# Replacements in a minibinder against Streptomyces ferrous iron transport protein A

The starting design was a 91-residue helical minibinder that sat against the strands and loops of ferrous iron transport protein A from Streptomyces.

Target sequence: MTADEQQLCAVRVRARDLVLVRGLWCEVTSLRLDRYPTGGAVVVLGFTAGRPLRVPAHRLVRVVRR

Starting design: GASKAERREARKIKKRIHKYEDKLFALFRRLNRVERAGAATDSRGIKRAARKAIRKIQRQIDRIANKVKRLYRQLDRALPGAAEEMTRDAD

Backbone model:
Amino acid sequence: MTADEQQLCAVRVRARDLVLVRGLWCEVTSLRLDRYPTGGAVVVLGFTAGRPLRVPAHRLVRVVRR
Amino acid sequence: GASKAERREARKIKKRIHKYEDKLFALFRRLNRVERAGAATDSRGIKRAARKAIRKIQRQIDRIANKVKRLYRQLDRALPGAAEEMTRDAD
């Protein structure tokens, strides 16, 4: 069983990807682009469990795509 | 602290970041439209065309996202802390 881990800008994450969040691999169920009050772009990742994660759109995140 | 020249450079970088991030929003709107069009049809030809368009848009998003990433690095070099200030959530 082989996992293909890669680093992607948060804006490239897709539904069903696994994203590493505070030491846990979480499955993404939704992704939307929003804006910080100060103007920067933010990606809002929704997961099967737990709180949504807000990540700067340009930030690299660790992703496993199945 | 920061000199007048440093603050001026940071402002120019911030404007460039906003320009490219506006392009990301436009690309995301286009991506969502193409995804809906592909989902709304039973035509295998149209679904294939939609998947091809989606891959092209995703490549554009990646290219722009990388430019924005580099600009945020430049911003922090020019004015430490500025990148965090621009990506701060509301309280």

The binder's first helix lay along the target strand from Leu31 to Arg35 and reached Ala41. Its second helix covered the target's Cys9, Val11, Arg12, Arg14, His58 and Leu60, while its third helix and tail met the stretch from Tyr36 to Gly40, along with Arg54 and Pro56.

All structures were computed, and each change in binding reflects a structure prediction model's assessment of the interface, not a measurement.

## Round 1: K69V

K69V, in the second helix, was predicted to be helpful. Lys69 had rested on the target's Leu60, whereas valine packed against the target's Cys9 and His58. A compact, nonpolar side chain probably suited this patch better than a long, charged one. The variant became the best design so far.

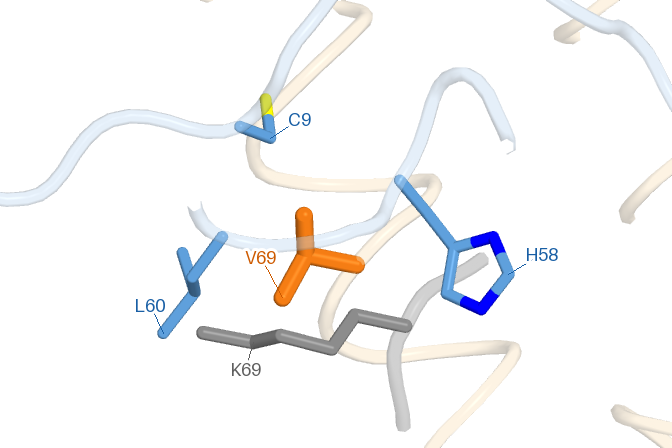
K69V beside the target's Cys9, His58 and Leu60, with the old side chain gray, the new one orange and target residues blue. The close-ups each come from a single predicted structure, whose polar contacts are dashed; the text goes by what most predictions agree on, which may be fewer bonds.

## Round 2: Y72Q and D89V

Predicted affinity fell with Y72Q and D89V, and neither was kept. Gln72 only grazed the target's His58, where tyrosine had packed. In the tail, Val89 lay against the target's Tyr36 and Pro56 but could not form aspartate's salt bridge to Arg54. The binder also shifted, pulling Val69 off its partners. Either replacement could have been responsible.

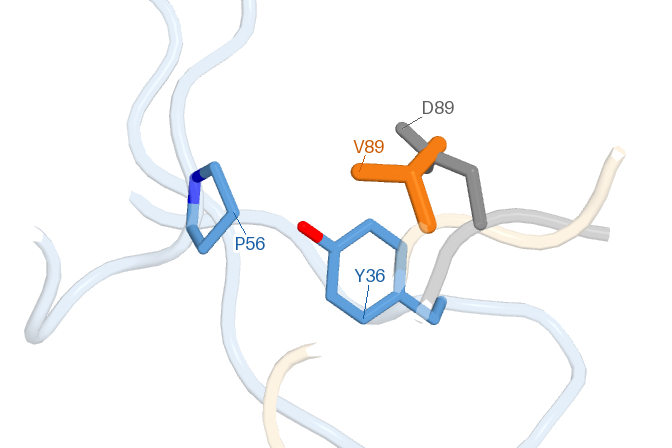
D89V near the target's Tyr36 and Pro56, with the old binder laid onto the new pose.

## Round 3: E21Q, F28W, V69R and A90L

Together, E21Q, F28W, V69R and A90L were predicted to be very harmful, and all were dropped. Gln21 lost glutamate's hydrogen bond to the backbone of the target's Ala41, and the bulkier Trp28 left Val11 for the strand from Leu31 to Leu33. Arg69 hydrogen-bonded to the backbone of the target's His58 but gave up Cys9, while Leu90 settled on Pro37. The new contacts apparently did not make up for the losses, though no single cause was isolated.

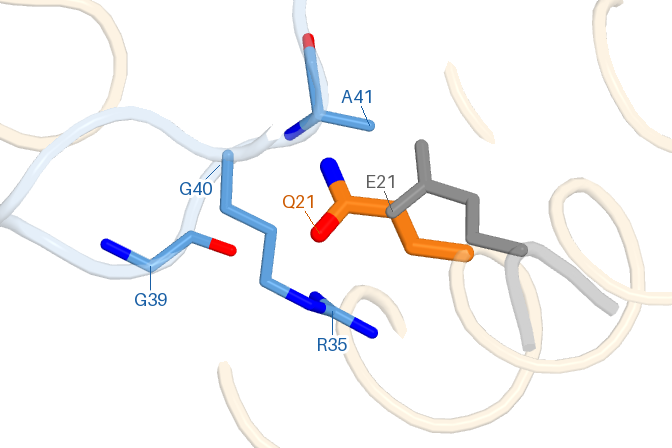
E21Q with the target's Arg35, Gly39, Gly40 and Ala41.

## Round 4: I61L, V68I, Y72F and R73N

I61L, V68I, Y72F and R73N, all in the second helix, sent predicted affinity sharply down and were discarded. Leu61 packed on the target's Val11 and Arg12, and Ile68 on the target's His58, where their predecessors had made only glancing contact. Phe72 stayed on that histidine, and Asn73 lost a faint contact with Leu60. The binder shifted and its Leu24 left Val11, so closer local packing may have cost the overall fit.

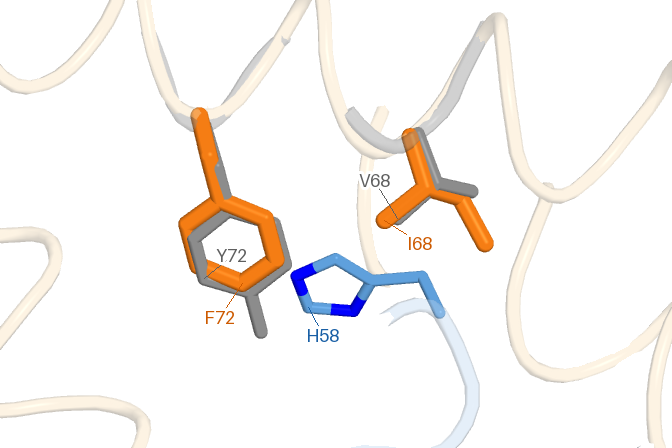
Y72F and V68I around the target's His58, with the old binder laid onto the new pose.

## Round 5: F28V, Q58H, A65G and A90S

Predicted affinity rose with F28V, Q58H, A65G and A90S, giving a new best design so far. Val28 kept phenylalanine's contact with the target's Leu33 and exchanged Val11 for Leu31. The binder's new His58 packed on Arg14 as glutamine had, and Ser90, like alanine, just brushed Pro37.

Gly65 gave up alanine's contact with the target's Arg12, while the neighboring binder residue Asn66 gained packing and a hydrogen bond there. The binder's Ile61 also settled onto Val11. Smaller side chains at 28 and 65 may have let the helices seat better, but the credit belonged to the whole set.

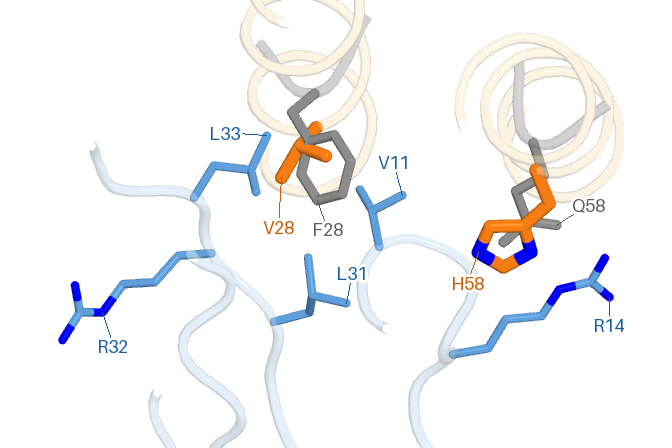
F28V and Q58H with the target's Val11, Arg14, Leu31, Arg32 and Leu33.

## Round 6: F25L and D89E

The pair F25L and D89E was predicted to be helpful, and this variant became the best design so far. Both kept their partners: Leu25 lay on the target's Leu33, Asp34 and Arg35, and Glu89 packed on Tyr36 with a salt bridge to Arg54.

The differences appeared around the target's Arg35. The binder's His18 left Gly39 to pack on it and form a backbone hydrogen bond with it, and the binder's Glu21 added a salt bridge. The smaller leucine may have made room for this network, although D89E could also have contributed.

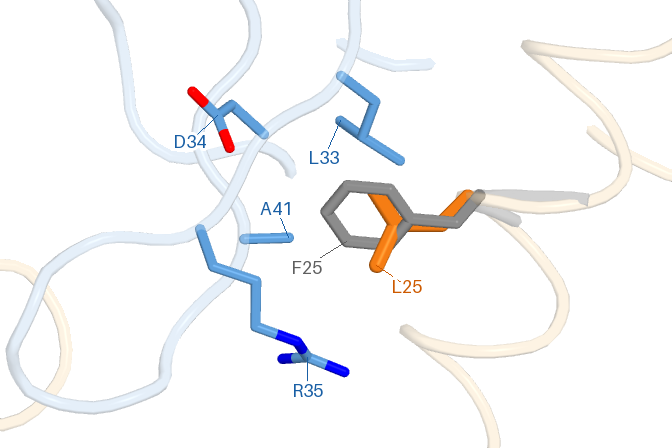
F25L against the target's Leu33, Asp34, Arg35 and Ala41.

## Round 7: T87V

T87V was predicted to be harmless but brought no gain, so it was not kept. Valine, close to threonine in shape, packed on the same target residues, Tyr36 and Pro56, suggesting that the hydroxyl mattered little. Leu25 lost its contact with the target's Asp34 at no evident cost.

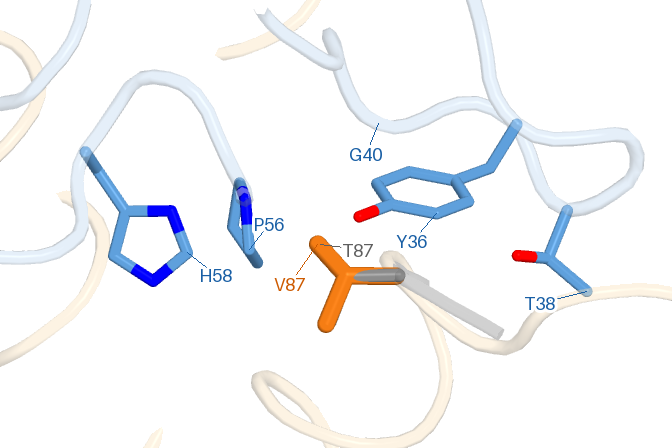
T87V among the target's Tyr36, Thr38, Gly40, Pro56 and His58.

## Round 8: I61Y

Predicted affinity fell steeply with I61Y, which was rejected. Ile61 had packed on the target's Val11, but the variant could not be placed on the target with confidence, leaving its contacts unknown. A large ring with a polar tip probably did not fit this nonpolar spot.

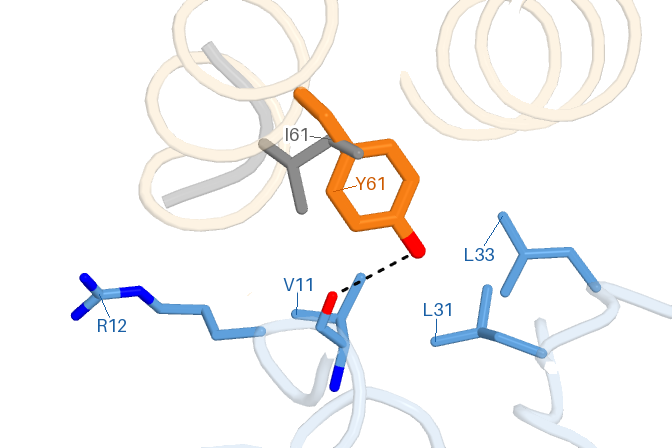
I61Y near the target's Val11, Arg12, Leu31 and Leu33.

## Round 9: D22E and E85N

D22E with E85N left predicted affinity about level, and the best design so far stood. Glu22 preserved aspartate's salt bridge to the target's Arg35, although His18 stopped packing there. Asn85 hydrogen-bonded to the target's Thr38 as glutamate had, through its backbone, which needs no particular side chain.

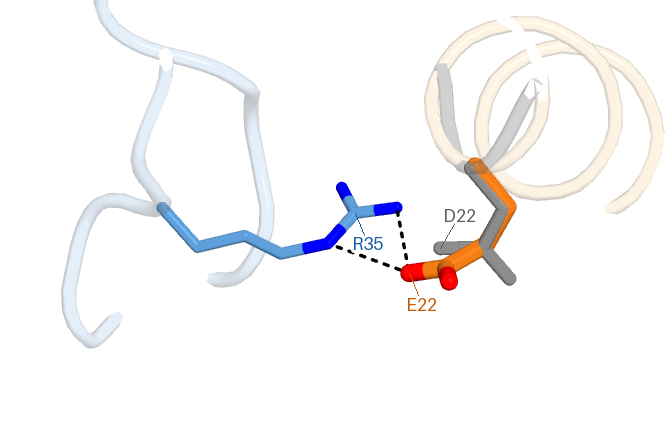
D22E next to the target's Arg35.

## Round 10: L25F, E85D, T87R and E89D

The combination of L25F, E85D, T87R and E89D was predicted to be harmful and was set aside. Phe25 added a contact with the target's Ala41, but His18 came away from Arg35. Arg87 still packed on Tyr36 and Pro56, yet the surrounding tail loosened: binder residues 85 and 88 lost their backbone hydrogen bonds to Thr38, and Asp89 left Tyr36 and Arg54. Aspartate had reached Arg54 in the starting design, so its shortness alone was an unlikely explanation.

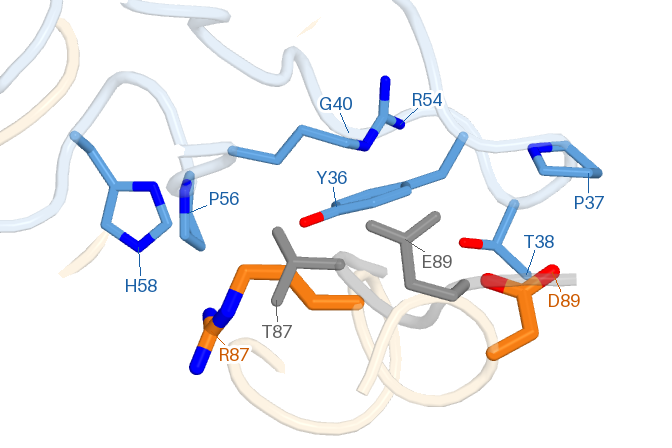
T87R and E89D near the target's Tyr36, Pro37, Thr38, Arg54 and Pro56.

## Round 11: Y72F

On its own, Y72F lowered predicted affinity, so tyrosine stayed. Phenylalanine still packed on the target's His58, but in the first helix His18 lost its hold on Arg35 and Leu25 left Asp34. The only chemical difference was the hydroxyl, and the contacts did not reveal how its removal caused these losses.

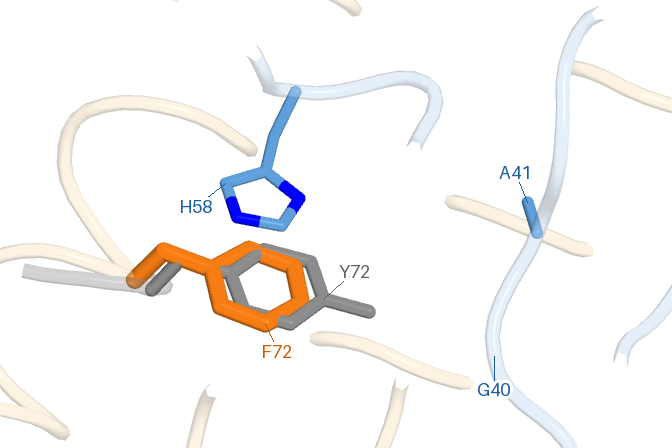
Y72F with the target's Gly40, Ala41 and His58.

## Round 12: D22L, Y72K, E85R and R88K

D22L, Y72K, E85R and R88K were predicted to be severely harmful, and none was carried forward. No reliable bound arrangement emerged. The original residues had supplied a salt bridge to the target's Arg35, packing on its His58 and two backbone hydrogen bonds to Thr38. Removing two acids and adding positive charge plausibly suited this arginine-rich surface poorly.

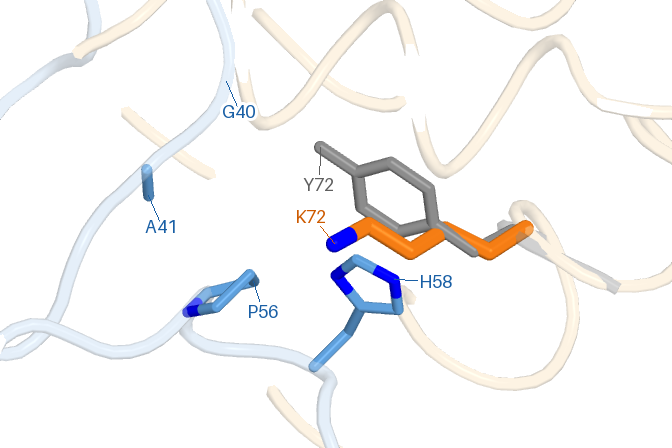
Y72K near the target's Gly40, Ala41, Pro56 and His58, with the variant laid onto the earlier design's pose.

## Round 13: R73Y

R73Y made no real difference to predicted affinity and was not adopted. Arg73 had only skimmed the target's Leu60, and tyrosine found no lasting partner, as might be expected at the rim of an interface.

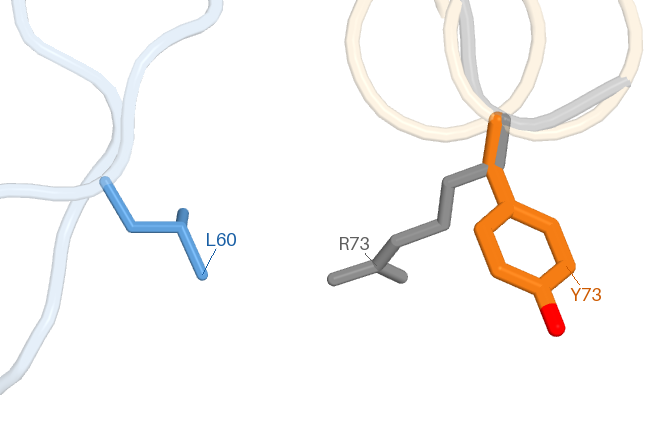
R73Y near the target's Leu60.

## Round 14: M86L and R88L

M86L and R88L were predicted to be harmless, leaving the best design so far unchanged. Both leucines kept the backbone hydrogen bonds to the target's Thr38, and Leu86 kept the one to Gly40. Leu88 also packed on Thr38, without evident benefit. This stretch seemed to rely mainly on its main chain.

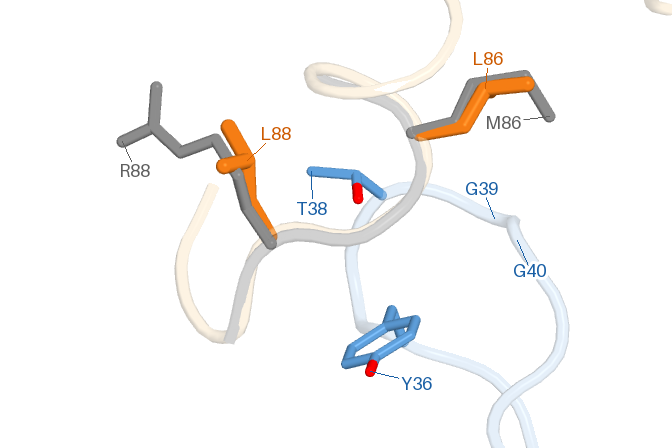
M86L and R88L along the target's Tyr36, Thr38, Gly39 and Gly40.

## Round 15: E85D

Predicted affinity held steady with E85D, which was not kept. The shorter acid retained the backbone hydrogen bond to the target's Thr38, so this replacement alone did not account for the fall in round 10.

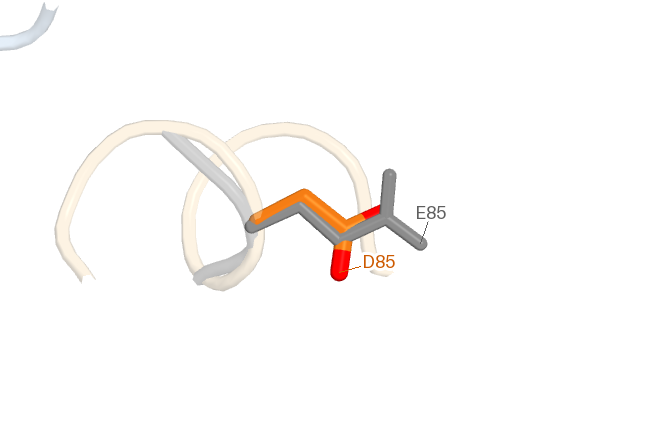
E85D, with no target residue close enough to be drawn.

## Round 16: Y72F and E85R

With Y72F and E85R, predicted affinity fell, and both were dropped. Phe72 remained on the target's His58, while Arg85 lost the backbone hydrogen bond to Thr38. His18 and Leu25 lost the same contacts as in round 11, so Y72F may have been enough to explain the decline.

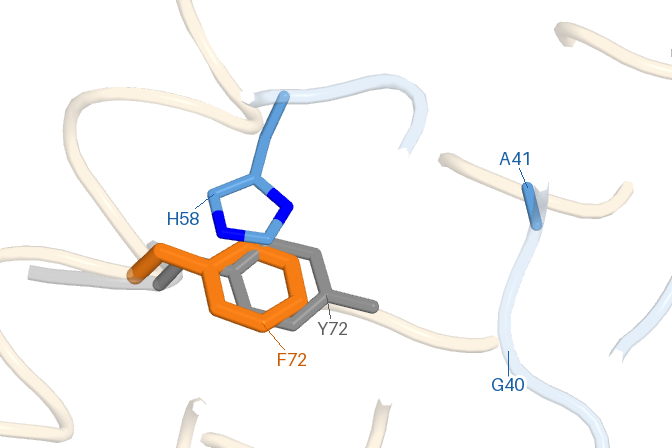
Y72F beside the target's Gly40, Ala41 and His58.

## Round 17: L25F and H58R

L25F plus H58R was predicted to be harmful and was not retained. The binder's Arg58 packed on the target's Arg14 as histidine had, but brought two positive charges together. Phe25 again reached the target's Ala41, and both His18 and Glu21 lost their links to Arg35, undoing the network from round 6. Repulsion, extra bulk or both could have been responsible.

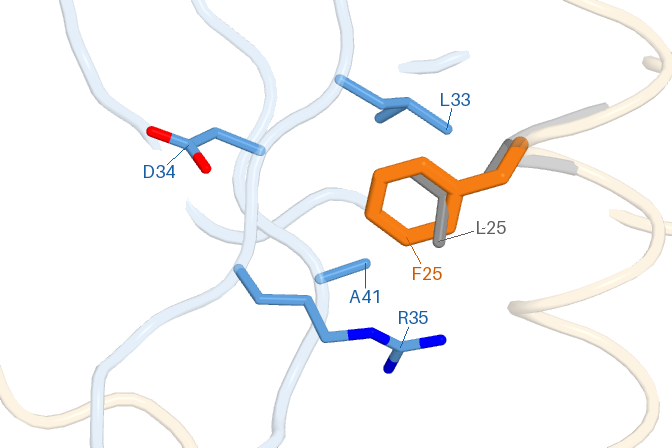
L25F with the target's Leu33, Asp34, Arg35 and Ala41.

## Round 18: L24M and H58F

A large fall in predicted affinity followed L24M and H58F, and both were discarded. Each reached further than its predecessor: Met24 added the target's Ala57 to Val11, and Phe58 added Arg12 to Arg14. Meanwhile the binder's His18 and Glu21 let go of Arg35. The wider nonpolar contact may have come at the expense of that polar network.

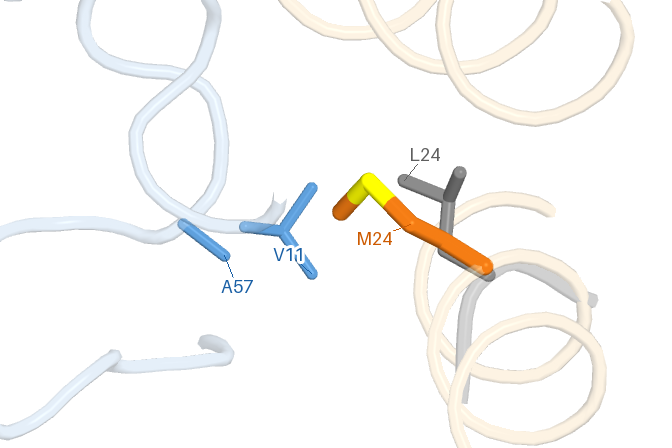
L24M near the target's Val11 and Ala57, with the old binder laid onto the new pose.

## Round 19: D22N

D22N was predicted to be harmless, with no gain to carry forward. Asparagine made a hydrogen bond to the target's Arg35 in place of the salt bridge, and His18 stopped packing there. A neutral polar partner seemed sufficient, perhaps because Glu21 still supplied a negative charge.

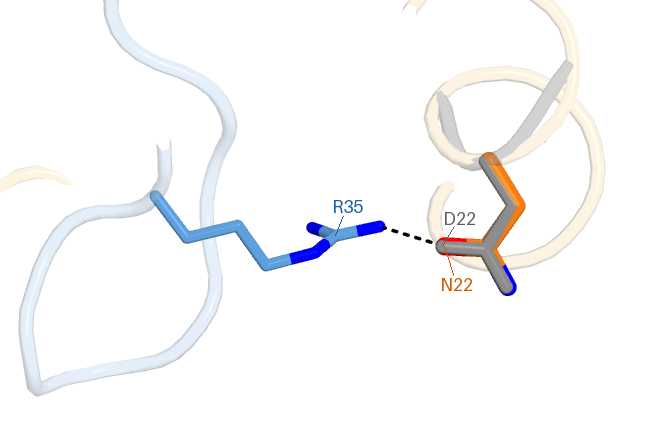
D22N beside the target's Arg35.

## The final design

The best design overall came from round 6 and carried F25L, F28V, Q58H, A65G, K69V, D89E and A90S. Its interface was modelled with confidence, and its predicted affinity was far above that of the starting design.

Final design: GASKAERREARKIKKRIHKYEDKLLALVRRLNRVERAGAATDSRGIKRAARKAIRKIHRQIDRIGNKVVRLYRQLDRALPGAAEEMTRESD

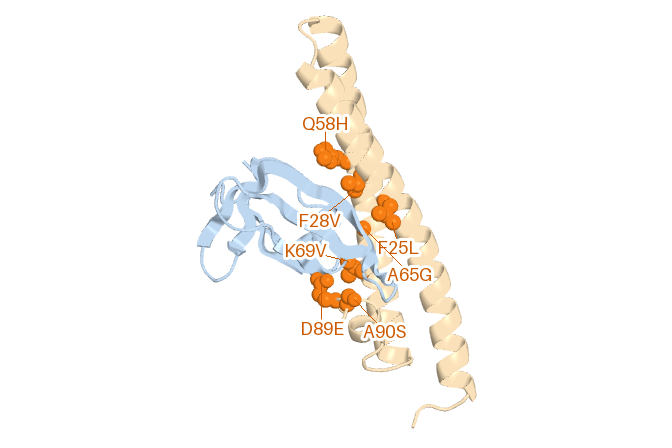
The whole final complex, with the target pale blue, the binder pale orange and side chains that differ from the start as orange spheres.

## What this target wants from a binder

The predictions favored polar and acidic partners for the target's arginines. The binder's His18, Glu21 and Asp22 surrounded Arg35, with glutamate or asparagine also tolerated at 22. Asp62 paired with Arg12 and Arg14, Asn66 with Arg12, and Glu89 with Arg54. Every modelled complex that lost the backbone hydrogen bond from His18 to Arg35 had lower predicted affinity.

For packing, the predictions favored modest aliphatic side chains: the binder's Leu24 and Ile61 on Val11, Leu25 and Val28 along the strand around Leu33, and Val69 on the target's Cys9 and His58. Tyrosine was preferred to phenylalanine at 72. The support for Leu25, Val28, Gly65 and the binder's His58 came only from combined replacements. Binder positions 85, 86 and 88 worked mainly through backbone hydrogen bonds and accepted several side chains, 87 took threonine or valine, and 73 mattered little.

The predictions argued against a bulky ring at 61 and, less directly, against larger side chains at binder positions 24, 25, 28 and 58 or added positive charge facing the arginines. Extra contacts were no sign of improvement when established ones were lost elsewhere.